# Fitting a nanobody to the acidic helices of a DUF3574 protein

A surface that mixes glutamates with aromatic rings poses an awkward problem: the carboxylates need water or polar partners, while the rings favor nonpolar cover. This site on a bacterial DUF3574 domain-containing protein has both, mostly on helices, beside a short stretch of strand and loop.

Target sequence: MPSIAKQYEIYLPILYNDGTEIETGKFDTIEQELVEQFGGVTAMQRQFPLKGMWKGERQTYLDKIVVFTVVDFRGSVGQDFFTHYKEELKQRFQQEEILITAHDLTVI

Starting nanobody (VHH): QVQLVESGGGLVQPGGRLRLSCAASGFTYSNPEMQWYRQSPGTERELVAAIFSSGSVTDYGDSVKGRFTISRDNAKTTVYLEMNSLKPEDTATYYCSAWKANNQYWGRGTQVTVSS

Here is the predicted structure of the unmutated complex.
């Protein structure tokens, strides 16, 4: 029978707001935390294509982020792990906002 | 294997205080988010407080905000619930809880009774 689950994606910068690199150990810690809670995690570095032509020259600036993906089979509405986690990540990454998305899934 | 062991419950007069402890083991990769729930006879378990792995992010049920404080000592893998200004409505079995690998684990519970 198909299972109902939610896929969460956590979007994290690789640089602090002042342009310095965020310590790789922070991403390792996130991986460990998510594996503990969910039994597994996928992490991907993504590049966002950007900006078009400037003064007749094509310019490409790539903003790099890390996206952690988990599948949550717990089925609990009001389970607030990601609400708490978002607040923790804002502090760790020195961000006023951290994007976390949730999508309903049917797992075959 | 996950083990959660609560202690510190008891009988107390209204306005009193108690401190509950939950000793946790069986977590491999990190300290987990931990929760306290409570249940009175004939009711469903309700969330009392939650504390995230670092201890810096907490959440509370509306009925206990300002009276209860959750904290943790990660060196001892232990979570605490300080309960102040206790009311008869706080009478319940208090359970420690955590999630591992998409499964929820519970302690046996500790009884708190607030009575004149």

Numbering runs sequentially along each chain, without an antibody scheme. All structures and changes in binding came from computation, not experiment. Each round mutated the working design, meaning the best binder so far.

## Round 1: F52→W

Binder F52, in CDR2, lay against target F81, H84, Y85 and E88. Tryptophan gave a predicted loss. The variant could not be placed reliably, perhaps because the larger ring crowded the helix.

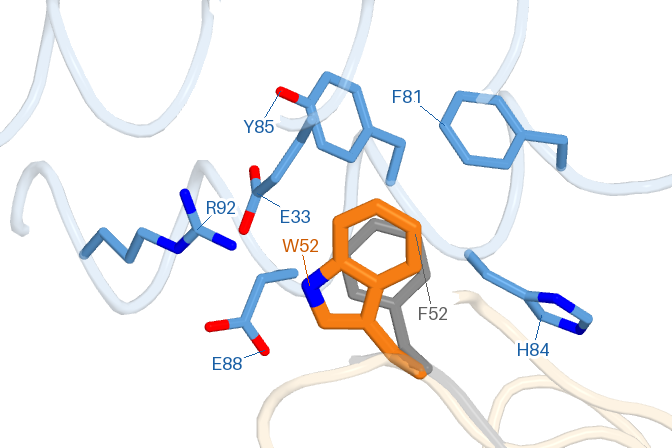
F52→W overlaid on the earlier pose, with the old side chain gray, the new one orange, and target residues including F81, H84 and Y85 blue. These views use one predicted model apiece and draw its polar contacts as dashes; the text follows the consensus of the predictions, so the two can differ.

## Round 2: S30→K

In CDR1, binder S30 touched target E33 and hydrogen-bonded through its backbone to target E36. With lysine, the nanobody was less likely to bind, by the model. No dependable complex emerged, so nearby acids were apparently not enough to accommodate a long cation.

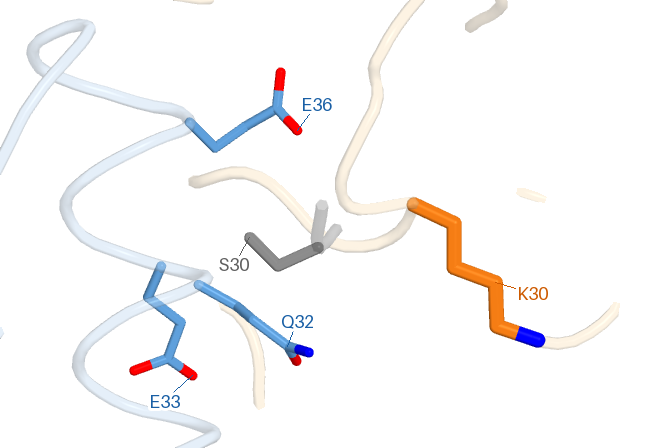
S30→K overlaid on the earlier pose, beside target Q32, E33 and E36.

## Round 3: F27→V + N102→G

Binder F27, in CDR1, rested on target E36. Binder N102, in CDR3, hydrogen-bonded to the backbone of target Q37, F38, V71 and F73 and touched both phenylalanines. The pair produced a predicted loss, with an uncertain binding geometry. Trimming either side chain could have removed useful contacts.

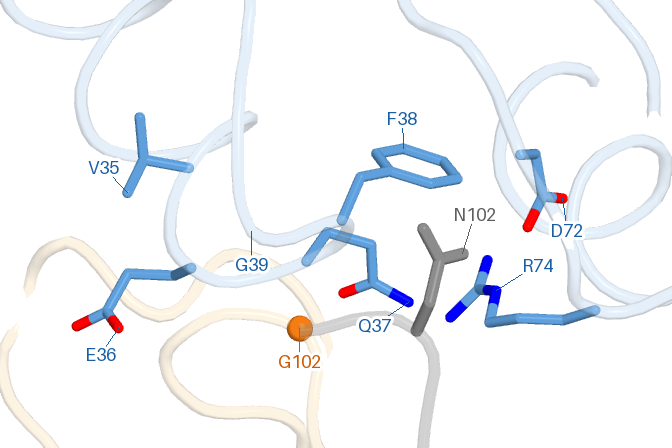
N102→G near target Q37, F38, D72 and R74.

## Round 4: S30→N + N102→Y

These mutations enlarged binder S30, beside target E33 and E36, and binder N102, whose amide faced the target backbone around F38 and F73. Binding became less likely, by the model, and no clear pose formed. Tyrosine may have fitted the amide's space poorly, though the CDR1 change could also have been responsible.

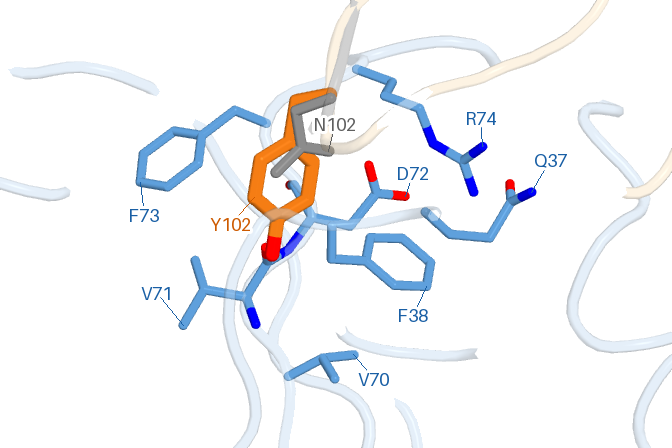
N102→Y overlaid on the earlier pose, near target F38, V71 and F73.

## Round 5: F27→V + S30→M

Both binder positions contacted target E36, and S30 also met target E33. A predicted loss followed, so the starting sequence remained the working design. Without a trustworthy pose, the contacts offered no explanation, and neither mutation could be blamed alone.

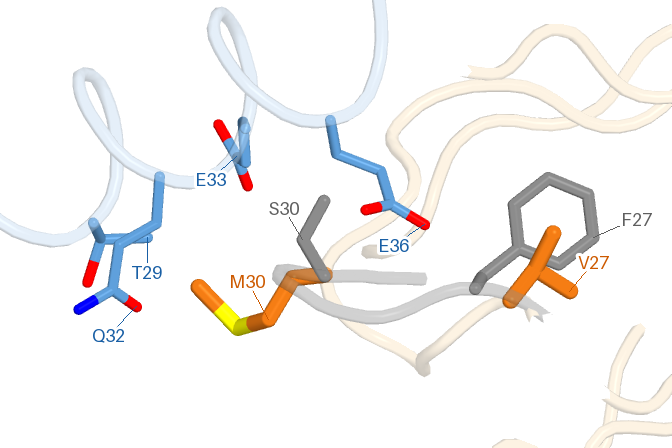
F27→V + S30→M beside target T29, Q32, E33 and E36.

## Round 6: N102→Q

Binder N102 bonded to the backbone of target Q37, F38, V71 and F73. Lengthening it by a methylene brought a large predicted gain, and this became the working design.

Q102 kept those hydrogen bonds and the contact with target F38, while its other packing shifted from target F73 to D72 and R74. The extra reach probably let the amide meet the same backbone groups more comfortably. Elsewhere, binder E33 lost its hydrogen bond to target H84, and binder F52 and S56 lost contact with target E88.

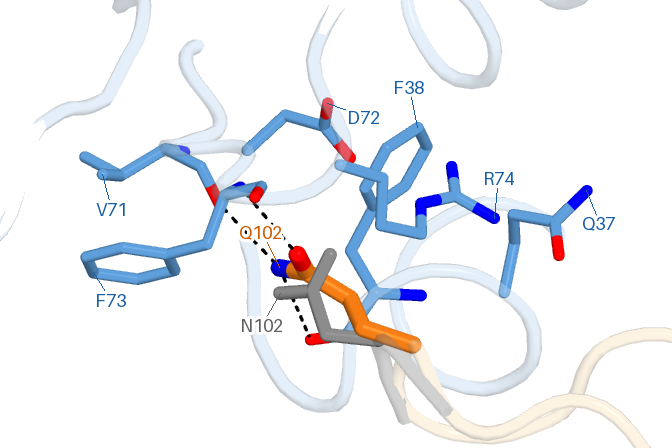
N102→Q among target Q37, F38, V71, D72, F73 and R74.

## Round 7: S30→V

Binder S30 still touched target E33 and made its backbone bond to target E36. Valine resulted in a predicted loss. It contacted target Q32, E33 and E36, but the hydrogen bond disappeared, as did binder Y29's packing against target E36. The branched side chain may have nudged the loop out of position.

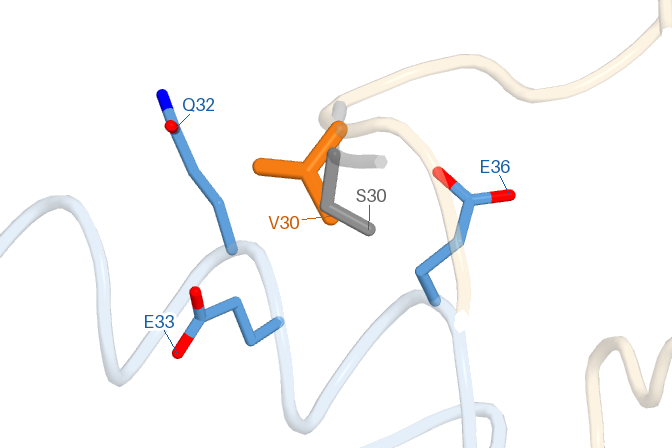
S30→V beside target Q32, E33 and E36.

## Round 8: F27→Y

This mutation added a hydroxyl to the binder ring resting on target E36. The model rated the variant less likely to bind. Y27 kept that contact and binder K100 gained packing there, but binder Y29 lost target V35, and binder S54 and V57 lost interactions with target E88. A small shift of the whole nanobody might explain such distant effects.

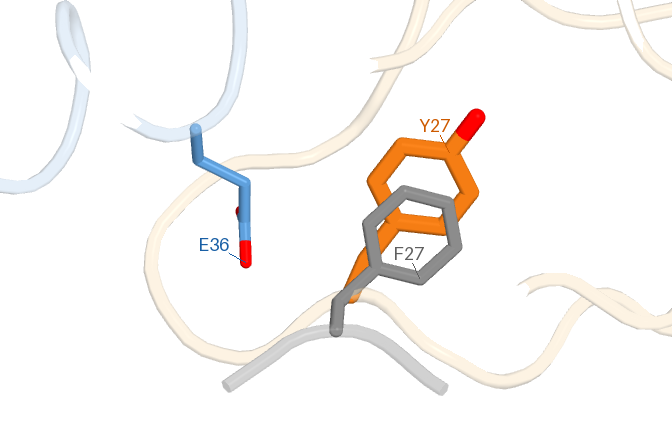
F27→Y next to target E36.

## Round 9: F52→L

In the working design, binder F52 leaned on target F81 and H84. The predicted loss with leucine was large. No reliable arrangement was found, suggesting that hydrophobicity alone could not replace a flat ring.

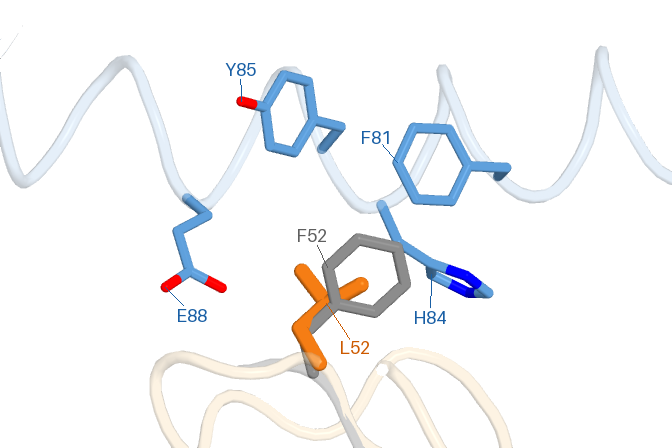
F52→L overlaid on the earlier pose, near target F81, H84, Y85 and E88.

## Round 10: D59→G

Binder D59, in CDR2, touched target H84 and hydrogen-bonded to it. Glycine made binding far less likely, by the model, and left the pose unresolved. Losing the histidine's partner or loosening the binder's backbone could each have contributed.

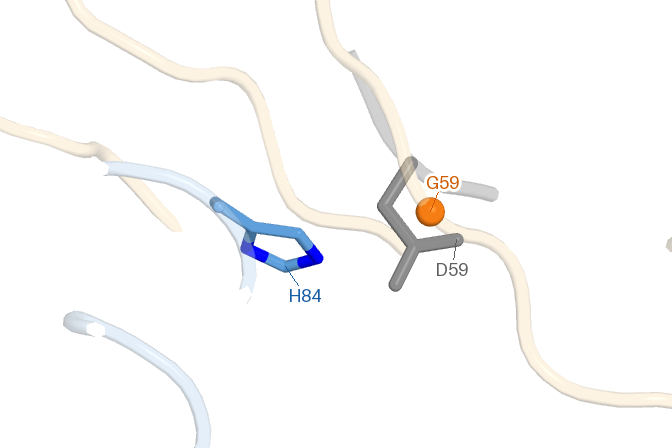
D59→G next to target H84.

## Round 11: E33→S

The binder's own E33, in CDR1, only grazed target Q37 and F81. Serine caused a large predicted loss. The complex was too uncertain to interpret, but a small polar residue may have left a gap over the target's ring.

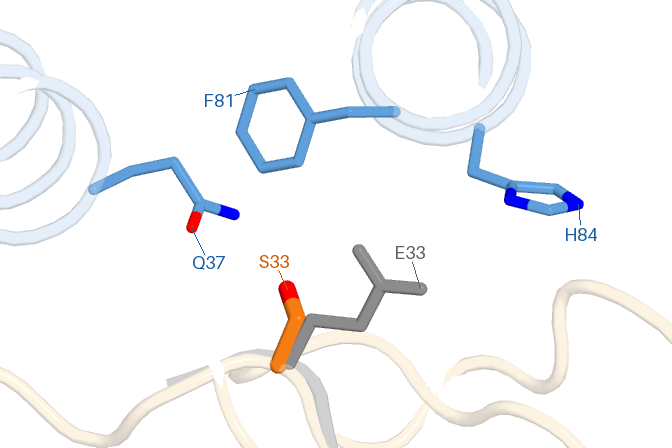
Binder E33→S overlaid on the earlier pose, near target Q37, F81 and H84.

## Round 12: E33→L

Leucine replaced the same binder glutamate, with its faint contact to target Q37 and F81. The result was a predicted gain, and the mutation was carried forward.

L33 settled against target F81. Binder P32 gained contact with target E33 and F81, and binder W99 with target Q37. In exchange, binder S30 lost its contacts and Y29 its packing on target E36. Since serine had also removed the charge, the benefit likely came from adding nonpolar bulk beside the aromatic ring.

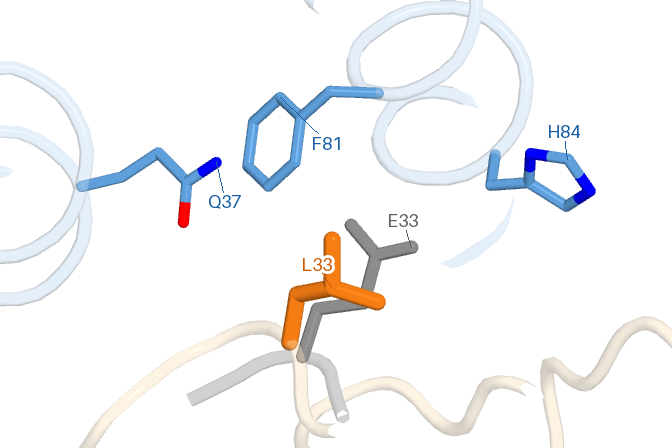
Binder E33→L near target Q37, F81 and H84.

## Round 13: S53→E

Binder S53, in CDR2, hydrogen-bonded to target E33 and, through its backbone, to target E88. By the model, the glutamate variant was much less likely to bind. It had no settled pose, plausibly because a carboxylate between two target acids would be repelled.

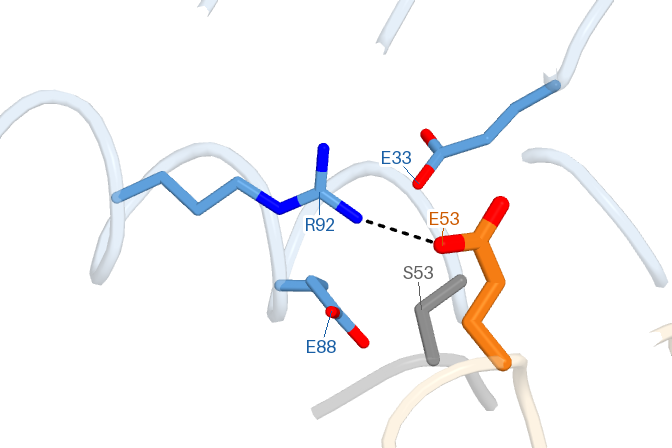
S53→E near target E33, E88 and R92.

## Round 14: F52→I

Binder F52 by now contacted target F81, H84, Y85 and E88 again. Isoleucine led to a large predicted loss and no credible placement. Together with leucine and tryptophan, this suggested a patch that favored both the shape and the size of a phenyl ring.

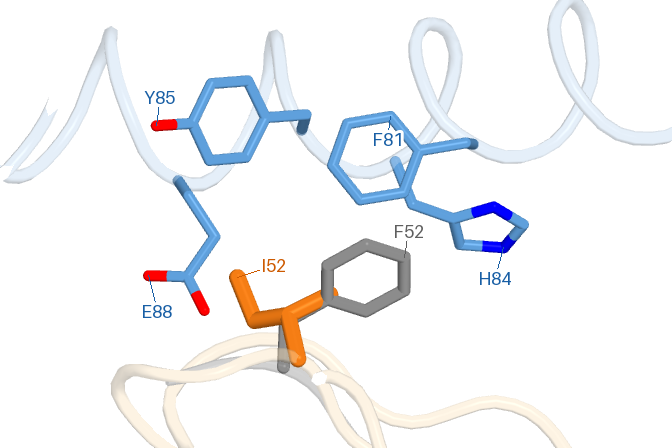
F52→I overlaid on the earlier pose, near target F81, H84, Y85 and E88.

## Round 15: M34→R + W99→Y

Binder M34, in CDR1, had no consistent target contact, while W99, in CDR3, lay against target Q37, R74 and V77. The double mutant was more likely to bind, by the model, and became the working design.

Y99 kept the same partners, and R34 also lacked a stable contact. Binder P32 gained packing on target Q37, while binder A101 lost its backbone bond to that residue. The smaller ring may have seated more easily, or arginine may have acted indirectly, but neither was tested alone.

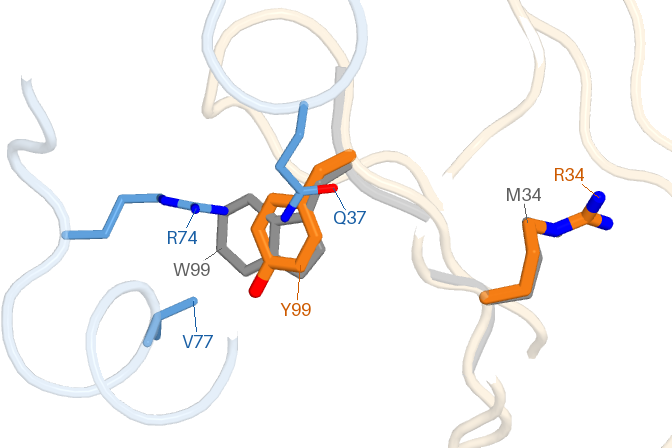
M34→R + W99→Y with target Q37, R74 and V77.

## Round 16: Q102→W

Binder Q102 bonded to the backbone of target Q37, F38, V71 and F73 and nestled against target F38, D72 and R74. Tryptophan brought a large predicted loss. No convincing complex remained, probably because a bulky indole could not reproduce an amide's donor and acceptor pattern.

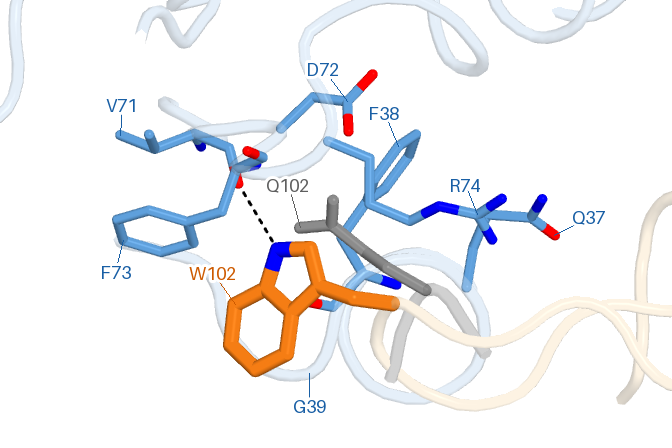
Q102→W among target Q37, F38, V71, F73 and R74.

## The resulting design

The best design came from round 15 and carried E33→L + M34→R + W99→Y + N102→Q, a large predicted gain over the start.

Final sequence: QVQLVESGGGLVQPGGRLRLSCAASGFTYSNPLRQWYRQSPGTERELVAAIFSSGSVTDYGDSVKGRFTISRDNAKTTVYLEMNSLKPEDTATYYCSAYKAQNQYWGRGTQVTVSS

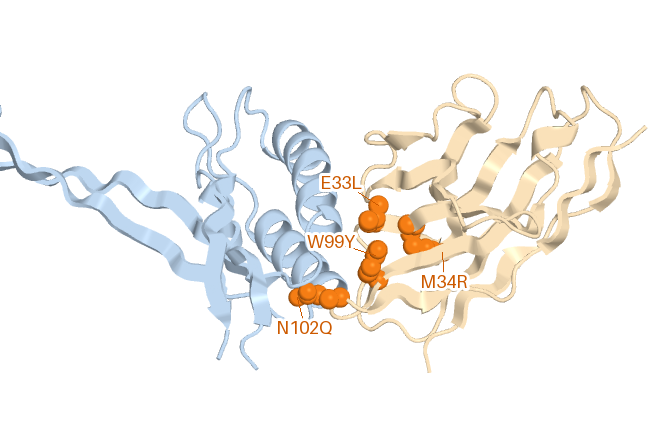
The final complex, with the target pale blue, the binder pale orange, and side chains that differ from the start as orange spheres.

## What this target wants from a binder

The predictions favored glutamine at binder position 102, reaching the backbone of target F38, V71 and F73. Against the helix bearing target F81 and H84, they favored leucine at 33, phenylalanine at 52 and retaining aspartate at 59. Binder residues 27 to 29 held target E36, with phenylalanine preferred at 27. An aromatic at 99 covered target Q37, R74 and V77, though tyrosine was supported only alongside binder R34.

Near the target's glutamates, the model preferred small, polar serine at binder positions 30 and 53. It disfavored extra bulk at 30, an acid at 53, serine at 33, glycine at 59, aliphatic residues at 52, and tryptophan at either 52 or 102.